Engineer: Our antibody Fv covers an aromatic patch on the strands of CspA, a cold shock-like protein from Pseudomonadota, along with the charged loops beside it. Numbering runs sequentially along each chain.

Target: MPSGTVKWFNDAKGFGFIQPDGGGPDAFAHFSAIQAEGFKTLKEGARVEFELAEGAKGVMATNIRPSNDNTTSPPAPSSPAPETGL

Starting heavy and light chains: VH: QVQLQQSGPRLVRPSQTLSLTCAISGDSDSNVIDEYSWIRQSPSRGLEWLGRTFYVGRWKDDYAVSVKSRITVNPDTSRNQFTLQLNSVTPEDTALYYCARESFDYLTGELLKSYWGQGTLVTVSS VL: QSALTQPASVSGSPGQSITISCTGTSSDDIRIDFVSWYQQHPDKAPKVLLYEVSKRLSGVSSRFSGSKSGNTASLTISGLQAEDQADYHCSSYDSGRLLVFGGGTKLTVL

Predicted complex (target, then binder):
């Protein structure tokens, strides 16, 4: 199951990248692919689950959701703890 | 230096389609995400953002609610330009139209550059 | 009626500091955290000064600074100069990342 850490997200423009846990290229994240109520955003360092899709010039993240069921994922080294996006 | 040059008609009749072109000249950056947008300005409404398009593996569009049913922003990478198409215009669409390009750092997402065209005054009347 | 309210005009003398406000409504539809500031001289296109409240675009003078408090963002121009006389606009984004502009502020340098 794909999971990863948000590398960065430009809140104003609504896009950024997720670094997958298993390695591989960073996945593009658009705010419209975020499964959240209210303002759809991601915070740098947040832990997320997502699905990968092939794009013309790389991979895209779809169905992006925070780790909000309180199931622990292995923490990324030196990364801040994931924030739950509710 | 990057320059945005606008072209298109200055008079359009009601019910017709307004088409404007923004041609881009100057340097090309490979480590940015470019966003292409149209903004208009009138004395009664001030500045009004119309919409944008940008490429991130595919083209993504966002349009202002007020024009969403009538607007298309089309990139033309072969000619290094992008266009505005606004259908079914009325006199309320009379305004000074600007094109703009913003460039964002691919690694950090920070805004690096913002370029605007010179403006095209479009009058919609019979 | 813009969702972002700016004063219609402000004035100051050369060398002084002035502040232009940009106030959102109490609704949640406009995020003051994303305010950008633009300078527009007569017959010219707007030019971005600041984005995300306080971040300065490269090449913009450090005399321009930004802050926010509550639902209000502020542009401060220190060491006012004659060429600062212009219209100043703020903008921000709603939850769908649709951009909204304030009504604009005319700055007069006396």
């Amino acid at each position: 199951m794909p999971s990863g850490t948000v590398k960065w997200f430009n809140d104003a423009k609504g896009f950024g990248f997720i670094q997958p846990d298993g390695g591989g290229p960073d996945a593009f994240a658009h705010f419209s692919a975020i499964q959240a109520e209210g303002f759809k955003t991601l915070k740098e360092g947040a832990r997320v689950e997502f699905e990968l899709a092939e794009g013309a010039k790389g991979v895209m993240a779809t169905n992006i959701r925070p780790s909000n069921d309180n199931t622990t994922s292995p923490p990324a080294p030196s990364s801040p703890a994931p924030e739950t996006g509710l | 230096q990057v320059q945005l040059q606008q072209s298109g008609p200055r008079l359009v009749r009601p019910s017709q389609t307004l088409s404007l072109t923004c041609a881009i000249s100057g340097d090309s950056d490979s480590n940015v995400i470019d966003e292409y947008s149209w903004i208009r300005q009138s004395p009664s409404r001030g500045l009004e953002w119309l919409g944008r398009t940008f490429y991130v593996g595919r083209w993504k569009d966002d349009y202002a609610v007020s024009v969403k049913s009538r607007i298309t922003v089309n990139p033309d990478t072969s000619r290094n330009q992008f266009t505005l198409q606004l259908n079914s215009v009325t006199p309320e669409d009379t305004a000074l139209y600007y094109c703009a390009r913003e460039s964002f750092d691919y690694l950090t997402g920070e805004l690096l550059k913002s370029y605007w065209g010179q403006g095209t005054l479009v009058t919609v009347s019979s | 009626q813009s969702a972002l309210t700016q004063p219609a005009s402000v004035s100051g003398s050369p060398g002084q500091s002035i502040t232009i406000s940009c106030t959102g409504t109490s609704s949640d539809d406009i995020r003051i955290d994303f305010v950008s500031w633009y300078q527009q001289h007569p017959d010219k296109a707007p030019k971005v000064l600041l984005y995300e409240v306080s971040k300065r675009l490269s090449g913009v003078s450090s005399r321009f600074s930004g802050s926010k408090s509550g639902n209000t963002a502020s542009l401060t121009i220190s060491g006012l100069q004659a060429e600062d006389q212009a219209d100043y606009h703020c903008s921000s984004y709603d939850s769908g990342r649709l951009l909204v502009f304030g009504g604009g502020t005319k700055l007069t340098v006396l």

Analyst: All the structures and binding outcomes here are computed, not measured. The heavy chain lies across target F15, F17, F28 and H30, while the light chain meets target D11, A12, F31 and F39. Both converge on target K13. I mark binder residues as heavy or light; the rest belong to the target.

Engineer: The first candidate combines heavy K60Y in CDR-H2 with heavy Y106F and heavy L107S in CDR-H3. How does it fare?

Analyst: It is predicted to strengthen binding and becomes the running best. The lysine meets only target H30, whereas the tyrosine also reaches F28, plausibly because a ring suits this aromatic surface. Heavy F106 keeps the packing against F17 and the backbone hydrogen bond to W8, and heavy S107 adds another backbone bond to W8. No single substitution can take the credit.

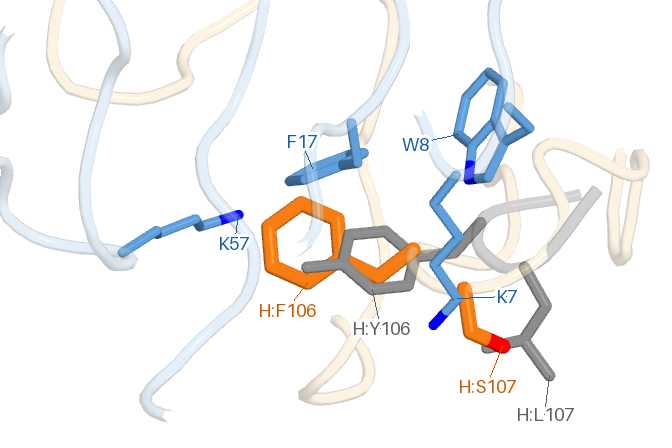
Heavy Y106F and L107S near target K7, W8, F17 and K57, with old side chains gray, new ones orange and target residues blue. The close-ups each come from a single predicted structure, whose polar contacts are dashed; some don't hold up in repeat predictions, and the text doesn't count them.

Engineer: What about heavy Y55W, in CDR-H2?

Analyst: Predicted binding is essentially unchanged, so the running best stands. The tyrosine rests on target A56 and K57, while tryptophan only grazes K57. Its neighbours gain contacts with F28 and M60, but heavy R52 loses its hydrogen bond to the K13 backbone, so the changes may cancel.

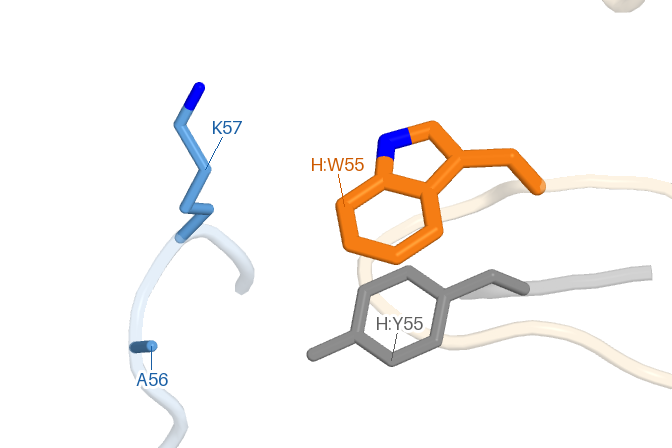
Heavy Y55W beside target A56 and K57.

Engineer: And heavy S107M with light R97L, in CDR-L3?

Analyst: That pair brings a large predicted loss. Light R97 normally forms a salt bridge with target D11, hydrogen-bonds to the D11 and K40 backbones, and lies against F31 and F39. A leucine side chain cannot make those polar bonds, which is a plausible cause. However, this candidate cannot be placed reliably on the target, so its contacts are unknown and the methionine may contribute.

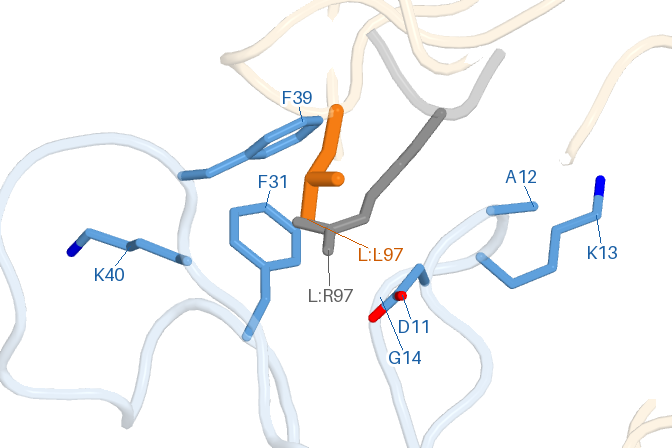
Light R97L with target D11 through G14, F31, F39 and K40.

Engineer: Suppose we combine heavy V56I, heavy G57T and light R97W.

Analyst: Binding is predicted to weaken sharply. Heavy I56 stays on target F28, and heavy T57 settles against G55 and G58. The tryptophan keeps a hydrogen bond to the D11 backbone but gives up the salt bridge, the K40 hydrogen bond and the F39 contact. Those losses may outweigh the added packing.

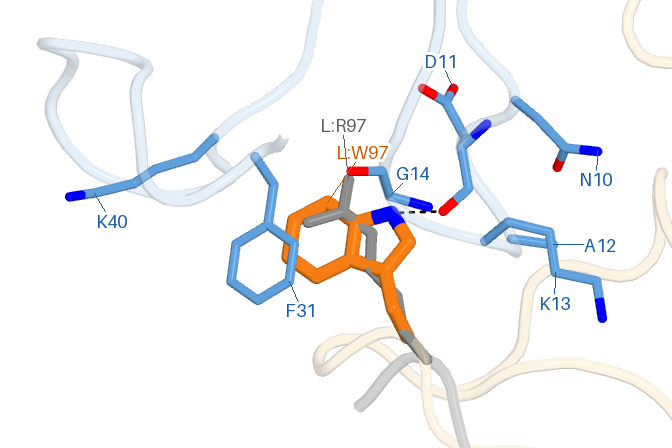
Light R97W with target N10 through G14, F31 and K40.

Engineer: How do heavy G57L and heavy F106R do together?

Analyst: They give a predicted gain, and both enter the running best. The glycine only skims the target, while leucine reaches V59 and M60, a sensible match of nonpolar side chains. Heavy R106 preserves the F17 packing and the backbone bond to W8. The leucine is the more visible explanation, though it is not tested alone.

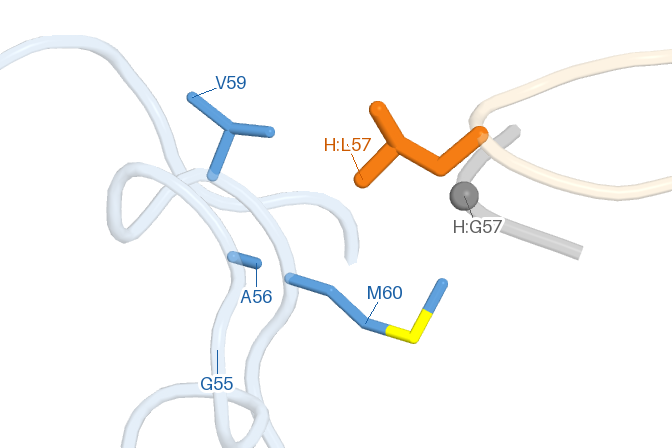
Heavy G57L near target G55, A56, V59 and M60.

Engineer: What does heavy F104T do in CDR-H3?

Analyst: It is predicted to strengthen binding and is carried forward. Neither residue makes much contact here: phenylalanine brushes target K13, and threonine brushes W8 and K13. Elsewhere, heavy I33 and heavy E35 gain contact with F15, and heavy E102 forms a salt bridge with K13, although heavy S107 loses its bond to W8. The smaller side chain may let its neighbours settle closer.

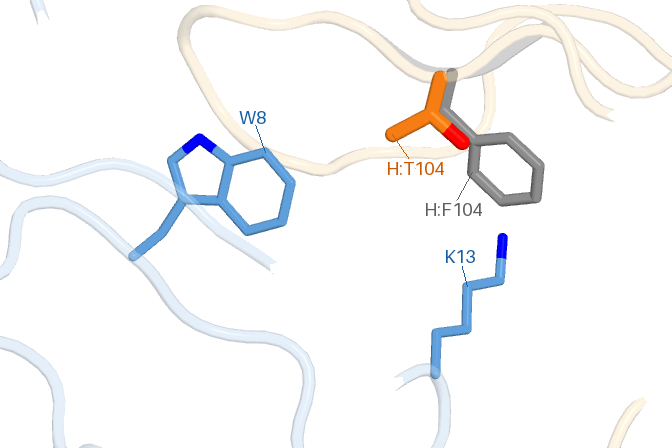
Heavy F104T beside target W8 and K13.

Engineer: Consider heavy E35D, heavy G109S and light S95K.

Analyst: The predicted loss is large. Heavy E35, in CDR-H1, touches target F15 and pairs with the charge of K13. Aspartate is one carbon shorter and loses both interactions, suggesting that reach matters as well as charge. Heavy S109 gains contact with W8 and light K95 stays at the fringe of F39, but neither can be cleared of blame.

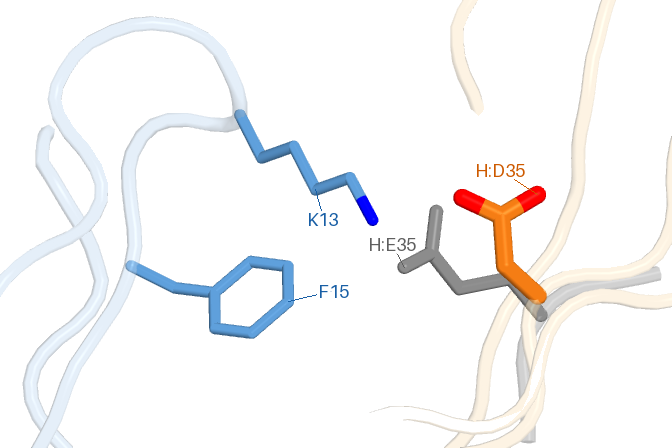
Heavy E35D beside target K13 and F15.

Engineer: What happens with heavy V56F, heavy E102W and heavy R106V?

Analyst: Predicted binding stays about level, and the running best is retained. Heavy F56 adds target F17 to the existing F28 contact, while heavy W102 gives up the K13 salt bridge, so these may offset each other. Heavy V106 keeps the F17 contact and the W8 hydrogen bond, which uses its backbone and so seems to need no particular side chain.

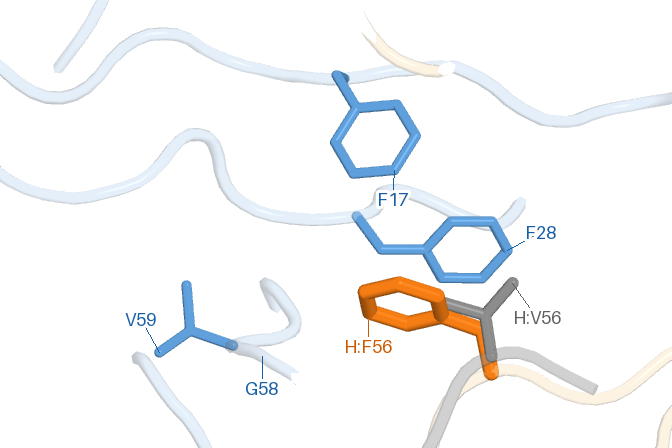
Heavy V56F with target F17, F28, G58 and V59.

Engineer: And heavy F54Y, heavy D105S and heavy L112P?

Analyst: This candidate is predicted to weaken binding, and the contacts do not explain why. Heavy Y54 keeps target F15 and adds a hydrogen bond to H30. Heavy position 105 remains marginal, and heavy position 112 has no stable contact either way. Proline might disturb CDR-H3, but that is conjecture.

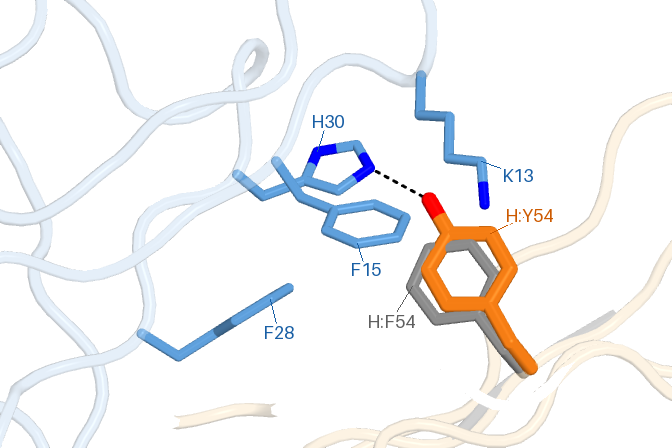
Heavy F54Y with target K13, F15, F28 and H30.

Engineer: Take heavy L57N, heavy S107K and light R97N.

Analyst: A large predicted loss follows. Heavy N57 holds only target M60, where leucine also covers G55, G58 and V59. Light N97 bonds to the D11 and A12 backbones, but it is short and neutral, and loses the salt bridge along with F31, F39 and K40. Heavy K107 gains a backbone bond to W8, apparently too little to compensate.

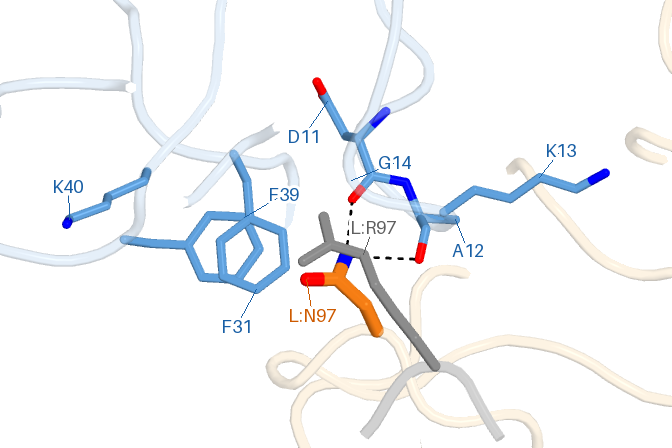
Light R97N with target D11 through G14, F31, F39 and K40.

Engineer: How about heavy D105M with light Y93D?

Analyst: Together they are predicted to weaken binding. Heavy position 105 hardly meets target W8 with either side chain. Light Y93, in CDR-L3, lies against A12 and K13, and aspartate keeps only A12. An acid near lysine might look attractive, but no salt bridge appears, and the lost ring packing is the likelier influence.

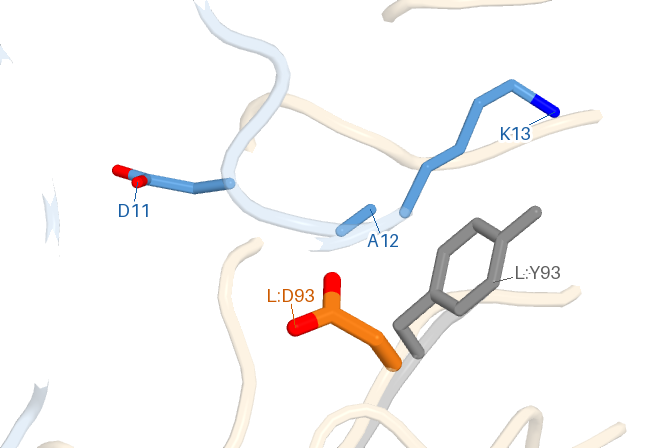
Light Y93D beside target D11, A12 and K13.

Engineer: What does light R97F do alone?

Analyst: It is predicted to weaken binding greatly. Phenylalanine covers much the same surface, including target F31 and F39, but makes neither the D11 salt bridge nor the hydrogen bonds to the D11 and K40 backbones. With only one substitution, this is the clearest sign that packing cannot replace arginine's polar bonds, and it fits the leucine, tryptophan and asparagine candidates.

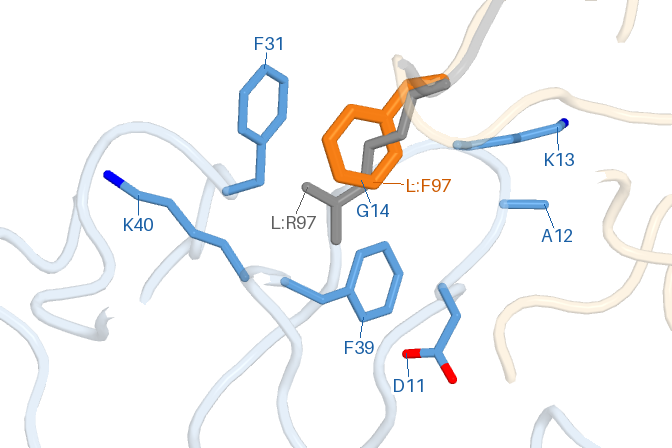
Light R97F, with the old binder laid onto the new pose, near target D11 through G14, F31, F39 and K40.

Engineer: Now take heavy Y60R, heavy S107L and light F34Y, in CDR-L1.

Analyst: The result is a predicted loss, which the contacts do not readily explain. Heavy R60 keeps target F28 and H30 and adds M60, and heavy L107 leans on K7. Light Y34 retains N10, D11 and A12 and adds a hydrogen bond to the D11 backbone. More contacts need not mean stronger predicted binding.

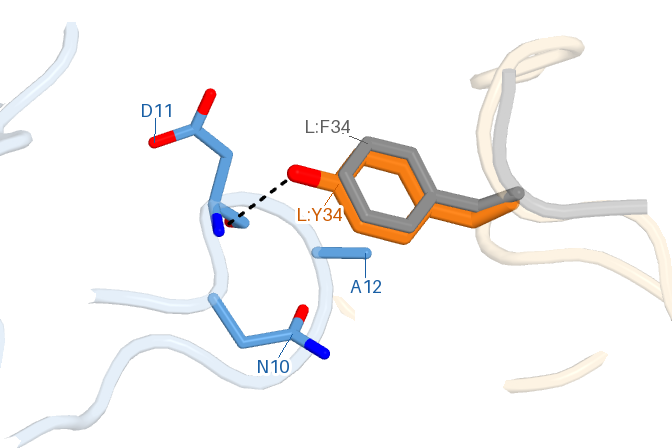
Light F34Y beside target N10, D11 and A12.

Engineer: And light F34Y by itself?

Analyst: There is no appreciable predicted change, so the running best keeps phenylalanine. The tyrosine hydrogen-bonds to target D11, but light R97 loses its salt bridge to that residue, perhaps an even trade. This points toward the heavy substitutions as the source of the previous loss, without separating them.

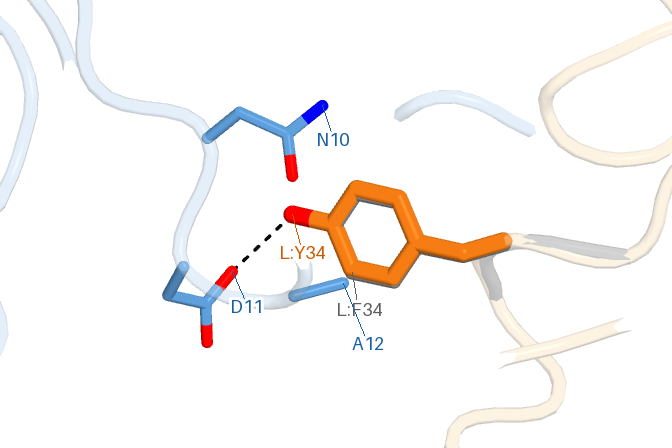
Light F34Y, with the old binder laid onto the new pose, beside target N10, D11 and A12.

Engineer: What comes of heavy I33H, in CDR-H1, with heavy Y60D?

Analyst: They produce a large predicted loss. Heavy I33 spans target F15, F17 and F28, and histidine drops F17. Heavy D60 lets go of F28 and H30. The binder also shifts, separating heavy E35 from K13 and heavy F54 from F15. These more polar side chains probably suit the aromatic patch poorly.

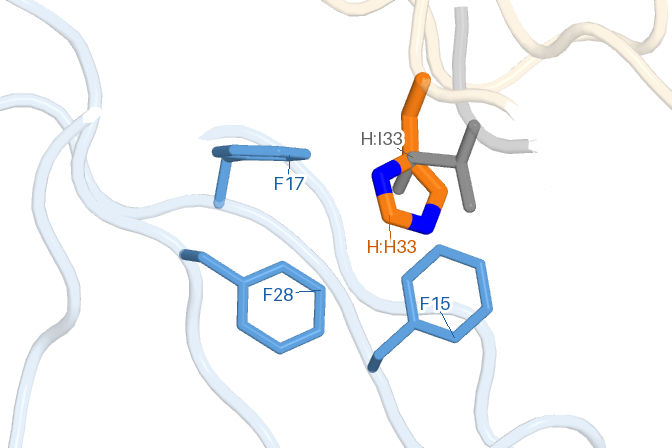
Heavy I33H with target F15, F17 and F28.

Engineer: And heavy Y60E, heavy T108I and light Y93T?

Analyst: Binding is predicted to weaken. Heavy E60 only grazes target F28, H30 and M60, and light T93 loses K13 and scarcely reaches A12. Heavy position 108 stays peripheral to W8. Removing both tyrosine rings plausibly costs more than the new CDR-H3 backbone bonds to W8 and N10 return.

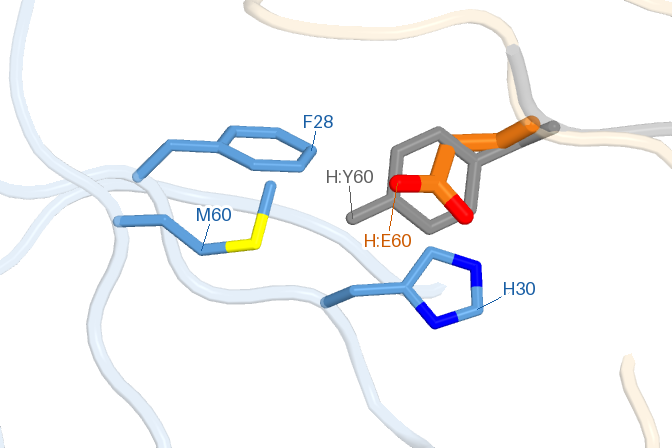
Heavy Y60E with target F28, H30 and M60.

Engineer: Which design comes out best overall?

Analyst: It carries heavy G57L, K60Y, F104T, Y106R and L107S, with the light chain unchanged. It shows a large predicted gain over the start, and its interface is modelled with confidence.

Its sequences: VH: QVQLQQSGPRLVRPSQTLSLTCAISGDSDSNVIDEYSWIRQSPSRGLEWLGRTFYVLRWYDDYAVSVKSRITVNPDTSRNQFTLQLNSVTPEDTALYYCARESTDRSTGELLKSYWGQGTLVTVSS VL: QSALTQPASVSGSPGQSITISCTGTSSDDIRIDFVSWYQQHPDKAPKVLLYEVSKRLSGVSSRFSGSKSGNTASLTISGLQAEDQADYHCSSYDSGRLLVFGGGTKLTVL

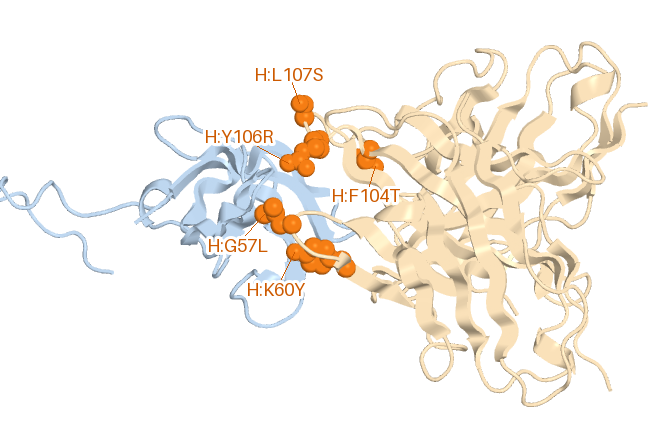
The whole final complex, with the target pale blue, the binder pale orange and side chains that differ from the start as orange spheres.

Engineer: So what does this target want from a binder?

Analyst: At the charged loop, the predictions favor precise polar partners. Light R97 has the strongest support, gripping target D11 and the K40 backbone. Target K13 is met by the long acids heavy E35 and heavy E102, the ring of light Y93, and a bond from heavy R52 to its backbone.

On the strands, they favor nonpolar or aromatic side chains: heavy I33, F54 and V56 over the target's phenylalanines, heavy Y60 against target F28 and H30, and heavy L57 against target V59 and M60. Much of that evidence comes from combined substitutions. Threonine is preferred to phenylalanine at heavy 104, while heavy 106 keeps its contacts with varied side chains.

The predictions argue against shortening heavy E35, putting a charge at heavy 60, removing the ring at light 93 and, above all, replacing light R97.